# Side-chain replacements at a nanobody interface with a stress-response A/B barrel protein

A phenylalanine on a β-strand, near a helical surface, marks the site examined here on a stress-response A/B barrel domain-containing protein from Bacteroidota. The binder is a nanobody. All structures and effects are computed, not measured, with each effect reflecting how a predicted interface is rated.

Target sequence: MKEEPVRHIVVLKFKDGASKEKVQQITDAFASLERKIPGITSFEHGVNNSQENLNKGFTHVFMVTFENIKARDAYLPHPEHQKFVELLTGSGILEDLFVVDFSLKLKK

Starting nanobody: QVQLQESGGGLVQPGGSLRLSCAASGSISGFYRMGWYRQAPGKQREQVATINSNGDLRYADSVKGRFTISRDNAKNTVYLQMNSLKPEDTAVYYCNAIYTNGGGVTRMSWGQGTQVTVSS

Here is the predicted structure of the unmutated complex.
């Protein structure tokens, strides 16, 4: 039986004055996980361009798609993912993050 | 949002010991990673010790064998036991947590920091 894909959405809030070079380093490192960790079927990202001012200071959005829940569960403890988390938290520029995951549901 | 409160810092002589605590308050259903970071004047913040949800521990090379991170899940508290302290350990120590709140949303928080000074 086919398992549902999982969307993993990570949204980052950087400190005021964060170095553009460090932000790019984080973005590139995150993107690189697609070729280092199995089970990722797409990686998409962008910068908030909403004019509603409801983003609460969160600006950078990343969406990782996994083929199924098993792939997502294996990703979280994966050594390459843990290296990325160390880069992110040790960068000196991250103020906050939030993460939501969901499984794709079939429409009626 | 979860608040992190550090305690246990202070002035200590070289070779002494301190135990830092970081208590998390708020609605927490789990954590992905908790840890300690430090920042000395004029230097970048650096990772000192972390504990992941799967139990993996990581230490900076400069503190291995002297510092021990541990966690009490029932109290949502992480500790840093610091032994054989050296003047170069002088810094503000910050707690960091990546956690899931009661609403199922994963967030990150920093504590306000606690000063550790190692001097005779």
């Amino acid at each position: 039986m086919k398992e549902e894909p999982v969307r993993h959405i990570v949204v980052l809030k950087f400190k005021d004055g964060a170095s553009k070079e460090k932000v790019q380093q984080i973005t590139d490192a995150f993107a690189s996980l697609e070729r280092k960790i199995p089970g990722i079927t797409s990686f998409e990202h962008g910068v908030n361009n909403s004019q509603e001012n409801l983003n609460k200071g969160f600006t950078h959005v990343f969406m990782v798609t996994f083929e199924n829940i098993k792939a997502r569960d294996a990703y979280l403890p994966h050594p390459e993912h843990q290296k990325f988390v160390e880069l992110l938290t040790g960068s000196g520029i991250l103020e906050d993050l939030f993460v939501v995951d969901f499984s794709l549901k079939l429409k009626k | 949002q979860v608040q992190l409160q550090e305690s246990g810092g202070g002035l200590v002589q070289p070779g002494g010991s301190l135990r830092l605590s970081c208590a998390a308050s708020g609605s927490i259903s789990g954590f992905y990673r908790m840890g300690w970071y430090r920042q000395a004047p004029g230097k970048q913040r650096e990772q000192v010790a972390t504990i992941n949800s799967n139990g993996d521990l990581r230490y900076a090379d400069s503190v291995k064998g002297r510092f021990t991170i541990s966690r009490d899940n029932a109290k949502n508290t992480v500790y840093l036991q610091m032994n054989s302290l050296k003047p170069e350990d002088t810094a503000v120590y910050y707690c960091n947590a990546i956690y899931t709140n009661g609403g199922g949303v994963t967030r990150m928080s920093w504590g306000q920091g606690t000063q550790v000074t190692v001097s005779s």

Numbering is sequential along each chain and follows no antibody scheme. Residues belong to the nanobody unless marked as the target's. Each mutant is built on, and compared with, the best design so far, and its replacements are kept only where stated.

## CDR3 and the target strand

With T106V and M108E in CDR3, predicted binding is much weaker. M108 originally lies against target L94, E95, D96 and L97, while T106 forms a backbone hydrogen bond with target V99. The mutant cannot be placed reliably. Glutamate plausibly suits neither the leucines nor the acidic residues, although its effect is not isolated.

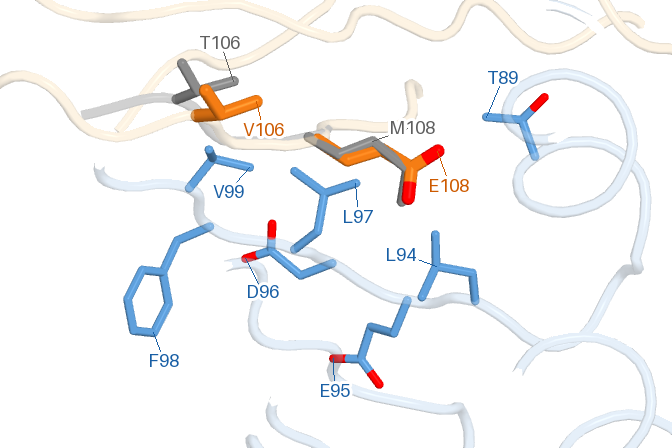
M108E and T106V overlaid on the earlier pose near target L94 to V99, with old side chains gray, new ones orange and target residues blue. Dashes in these pictures mark polar contacts in a single prediction; the text follows the consensus of the predictions, so the two can differ.

R58L in CDR2, paired with M108R, is strongly disfavored by the calculation. The pair removes the R58 salt bridge to target E86 and again replaces a hydrophobic methionine with a charged residue. No dependable binding mode emerges, so the new contacts are unknown.

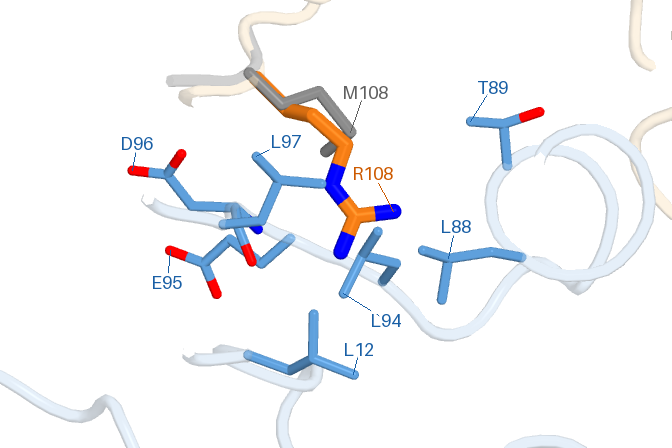
M108R overlaid on the earlier pose beside target L94 to L97.

The CDR3 pair I98K and M108H gives far lower predicted affinity. I98 initially grazes target V85 and T89. The mutant's placement is uncertain, but lysine and histidine may be too polar for the space between the target's helix and strand.

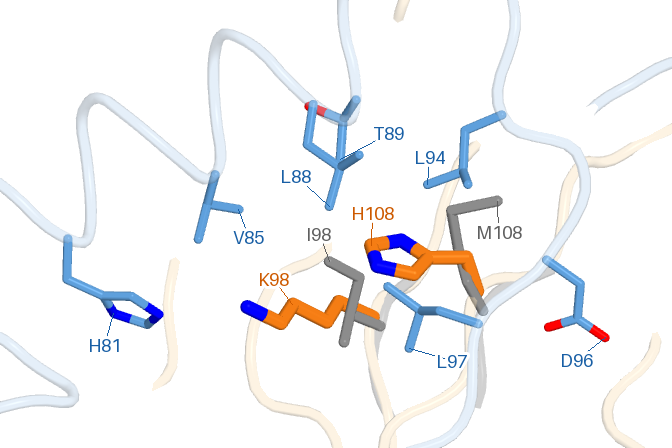
M108H and I98K overlaid on the earlier pose near target V85, T89, L94 and L97.

I98M with R107K is predicted to be deleterious. M98 packs against target V85, but K107 loses the arginine's salt bridge to target D96 and its contact with target F98. Neighboring V105 and M108 also lose contacts, suggesting a looser fit along the strand even though charge is conserved.

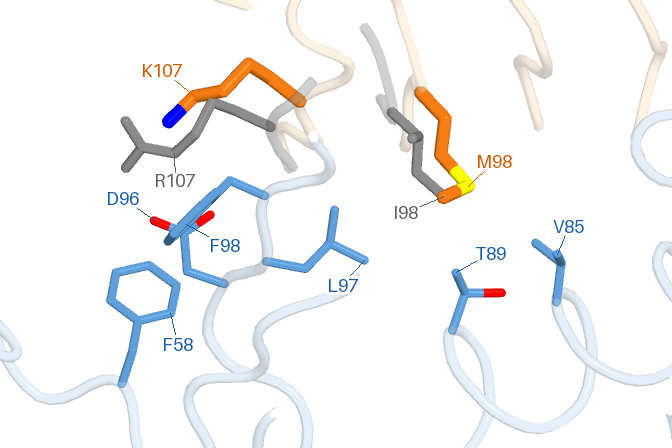
R107K and I98M with target V85, D96, L97 and F98.

## The three loops across helix and strand

Predicted binding is much weaker for D56E, R58Y and N96K together. D56 in CDR2 has no persistent partner, R58 pairs with target E86, and N96 in CDR3 only brushes target T89. A long, charged lysine may fit poorly there, but without a reliable complex the cause is unresolved.

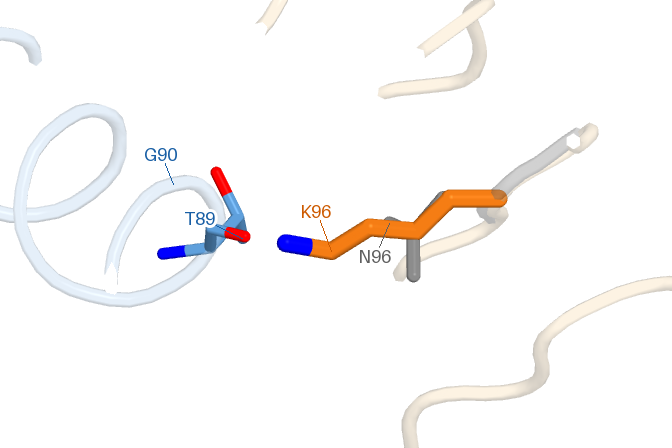
N96K overlaid on the earlier pose near target T89 and G90.

The combination D56E, I98L and V105G is strongly disfavored by the calculation. Glycine removes the CDR3 side chain that rests on target F98 and adds backbone flexibility. Either could matter, as could the other replacements, and the mutant has no well-defined position on the target.

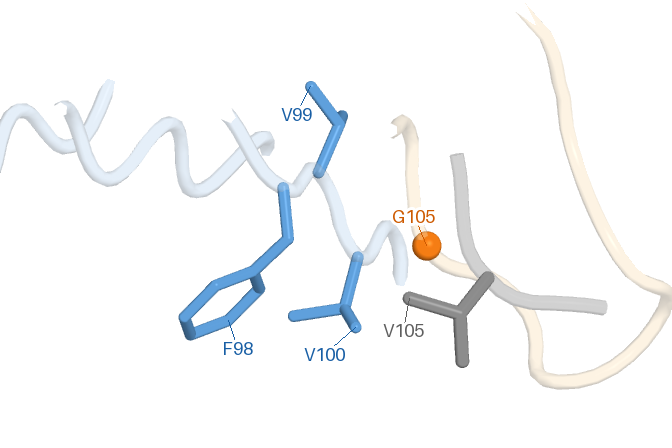
V105G overlaid on the earlier pose near target F98, V99 and V100.

Y32L and R33M in CDR1, together with M108K, lower predicted affinity sharply. Leucine cannot reproduce the hydrogen bond from Y32 to the target L76 backbone, and the residues touching target V85 and the strand change as well. The docking is again uncertain, as in each preceding mutant with a polar or charged residue at 108.

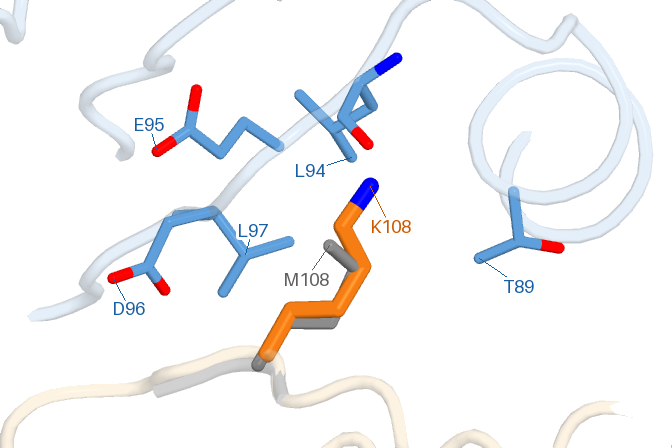
M108K overlaid on the earlier pose beside target L94 to L97.

The CDR2 replacements S53I and R58P give stronger predicted binding. Where serine has no lasting contact, I53 meets target P77, a reasonable match of nonpolar surfaces. R33 also gains contact with target E86, and V105 with target V100. P58 gives up the salt bridge to target E86, which is therefore dispensable in this setting. Both replacements are kept.

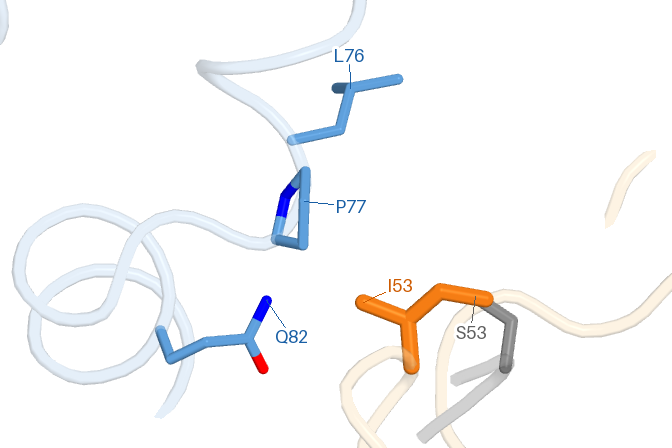
S53I with target L76, P77 and Q82.

For I98L with V105I, predicted affinity is lower. L98 settles against target T89 and L97, whereas I105 retains target V100 but loses target F98. Both replacements conserve hydrophobic character, so side-chain shape is the likely issue.

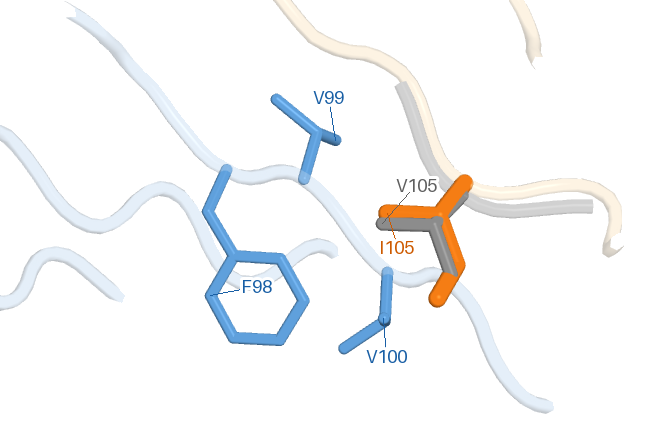
V105I with target F98, V99 and V100.

T106Y with R107W is predicted to be highly deleterious. Y106 preserves the backbone pairing with target V99, and W107 still touches target F98, but the salt bridge to target D96 is gone. Hydrogen bonds from M108 to target D96 and from framework W110 to target L94 also disappear. The two bulky rings may disturb the adjoining stretch of the nanobody.

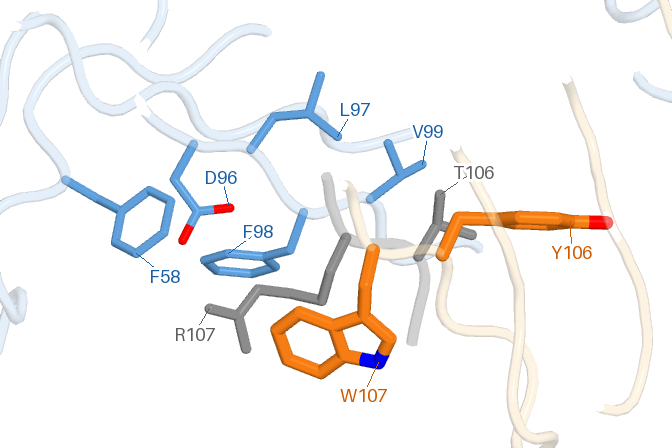
T106Y and R107W with target D96 to V99.

## CDR1 and CDR2 on the helical face

The calculation disfavors Y32T combined with I53L. In the best design so far, Y32 lies against target L76, H81 and V85 and hydrogen bonds to target L76, H81 and Q82. The shorter threonine maintains none of this, which probably outweighs new contacts between N54 and target P77. Position 53 meanwhile shifts from target P77 to target L76.

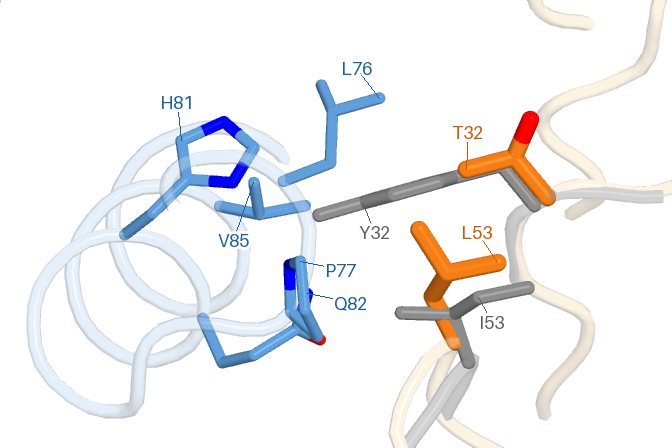
Y32T and I53L with target L76, P77, H81, Q82 and V85.

With Y32D, R33K and N96T, predicted binding is far weaker. Neither D32 nor T96 holds a contact, and K33 trades target V85 and E86 for a hydrogen bond and packing at target T89. I53 also leaves target P77, suggesting that too little of the helical face remains covered.

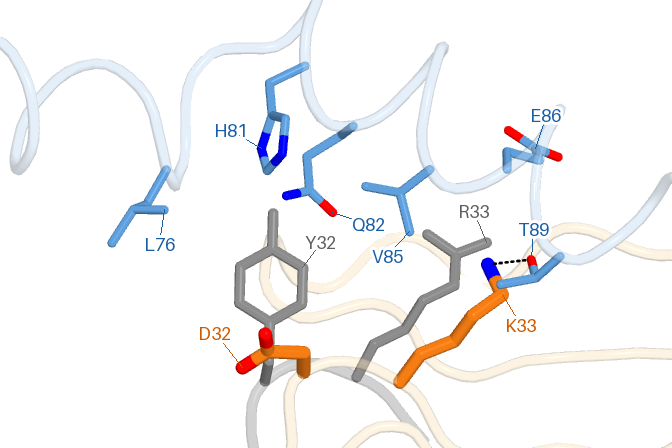
R33K and Y32D with target L76, H81, V85, E86 and T89.

R33W with P58N is predicted to be beneficial. The broad indole spans target V85, E86 and T89 and hydrogen bonds to that threonine, suiting a partly polar surface. N58 and framework Q47 form hydrogen bonds to target E86, and N54 to the target P77 backbone, although Y32 loses its bonds to target L76 and H81. The two effects cannot be separated, and both replacements are carried forward.

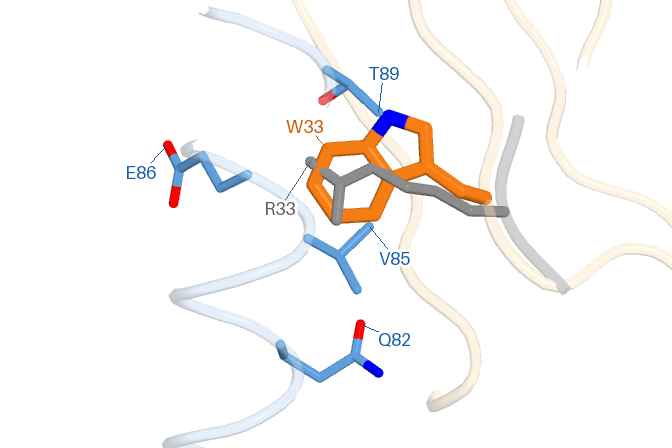
R33W with target Q82, V85, E86 and T89.

Predicted affinity falls with W33E and R107N. E33 still bonds to target T89 but no longer covers target V85 or E86, and it brings a like charge toward the latter. N107 loses the arginine's interactions with target D96, L97 and F98, apart from glancing contact. Either side of the interface could account for the result.

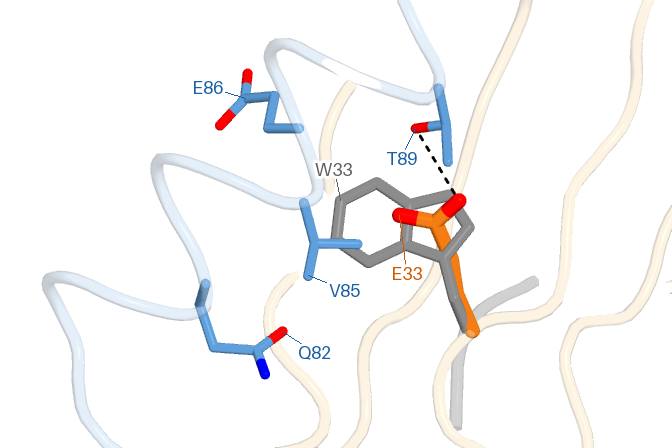
W33E with target Q82, V85, E86 and T89.

## The strand and its neighboring helices

T106V with M108V weakens predicted binding. V106 keeps the threonine's contacts with target V99, as expected for a bond made through the backbone. V108 touches target D96 and L97 but falls short of target L94 and E95, suggesting that position 108 needs reach as well as hydrophobicity.

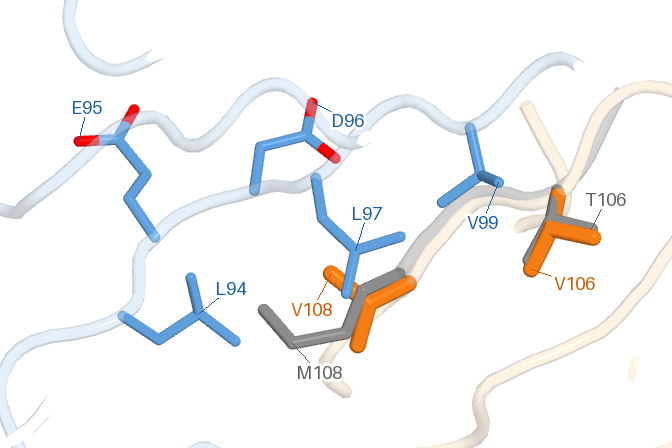
M108V and T106V with target L94 to L97 and V99.

The pair I53S and R107L is disfavored by the calculation. S53 hydrogen bonds to target Q82 but gives up packing across target L76, P77 and Q82. L107 only skims the strand and cannot form a salt bridge with target D96. Y32 recovers its bonds to target L76 and H81, apparently without making up the difference.

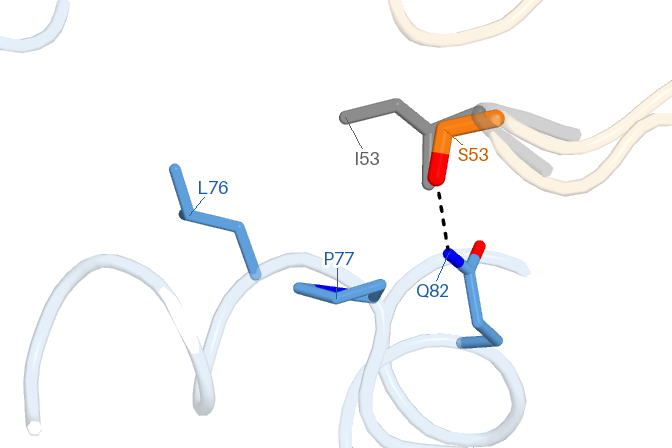
I53S with target L76, P77 and Q82.

Together, S29E, N96L and T106V raise predicted affinity. L96 packs against target T89, which asparagine hardly reaches, perhaps taking advantage of the threonine's methyl group. E29 in CDR1 has no regular partner, and V106 preserves the pairing with target V99. V105 regains target V100 and W110 adds a bond to the target E95 backbone, while R107 largely disengages, losing its salt bridge. No replacement can be credited alone, and all three are kept.

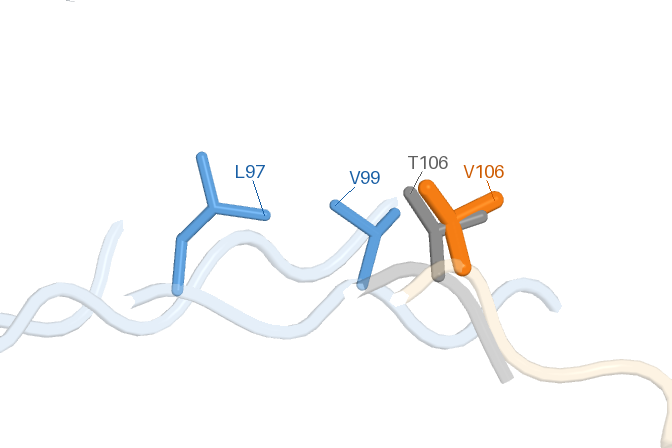
T106V with target L97 and V99.

L96V with R107K is predicted to be deleterious. The shorter valine loses target T89, and the hydrogen bonds around that threonine rearrange: W33 loses its bond and framework Y37 switches to the backbone. Position 107 makes only marginal contact before and after, pointing tentatively to position 96.

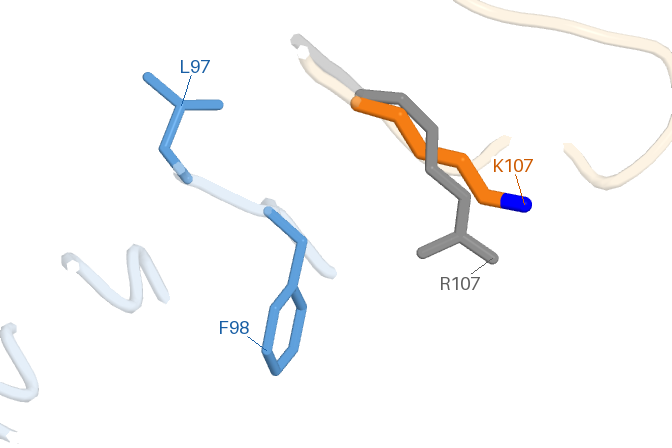
R107K with target L97 and F98.

Combining N54R with L96V makes predicted binding much weaker. R54 touches target P79 and Q82 in place of the asparagine's packing and backbone hydrogen bond at target P77. V96 again misses target T89. The loss is larger than in the other L96V mutant, suggesting that a compact hydrogen-bond donor suits position 54.

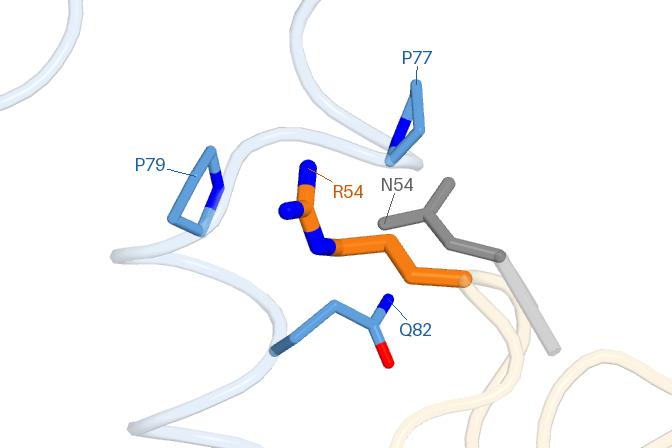
N54R with target P77, P79 and Q82.

## The whole interface

The best design overall carries S29E, R33W, S53I, R58N, N96L and T106V. Its interface is modelled with confidence, and its predicted binding is far stronger than that of the starting nanobody.

Final sequence: QVQLQESGGGLVQPGGSLRLSCAASGSIEGFYWMGWYRQAPGKQREQVATININGDLNYADSVKGRFTISRDNAKNTVYLQMNSLKPEDTAVYYCLAIYTNGGGVVRMSWGQGTQVTVSS

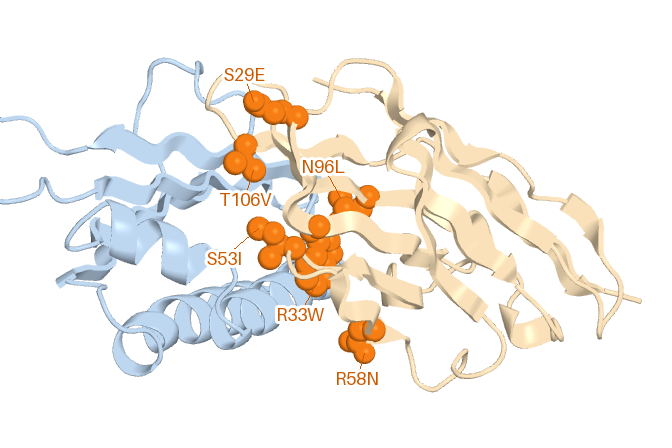
The final complex, with the target pale blue, the nanobody pale orange and side chains that differ from the start as orange spheres.

Because every mutant combines replacements, preferences at single positions are inferences. On the helical face, the predictions favor a broad aromatic at 33 over target V85, E86 and T89, leucine at 96 against target T89, and isoleucine at 53 beside target P77. Neutral hydrogen-bonding groups complete this face: N54 at the target P77 backbone, Q47 and N58 at target E86, and Y37 at target T89.

Along the target strand, the predictions favor a long, nonpolar methionine at 108, valine at 105, a small residue at 106 that pairs its backbone with target V99, and W110 bonded to the backbone of target L94 and E95. They disfavor mutants with charged, polar or shortened side chains at 108, paired bulky aromatics at 106 and 107, valine at 96, arginine at 54, or smaller residues in place of Y32. Every mutant replacing R107 also fares worse, although its contacts in the final design do not explain why. Neither starting salt bridge survives, so the calculation appears to favor close packing and neutral hydrogen bonds spread across both helix and strand.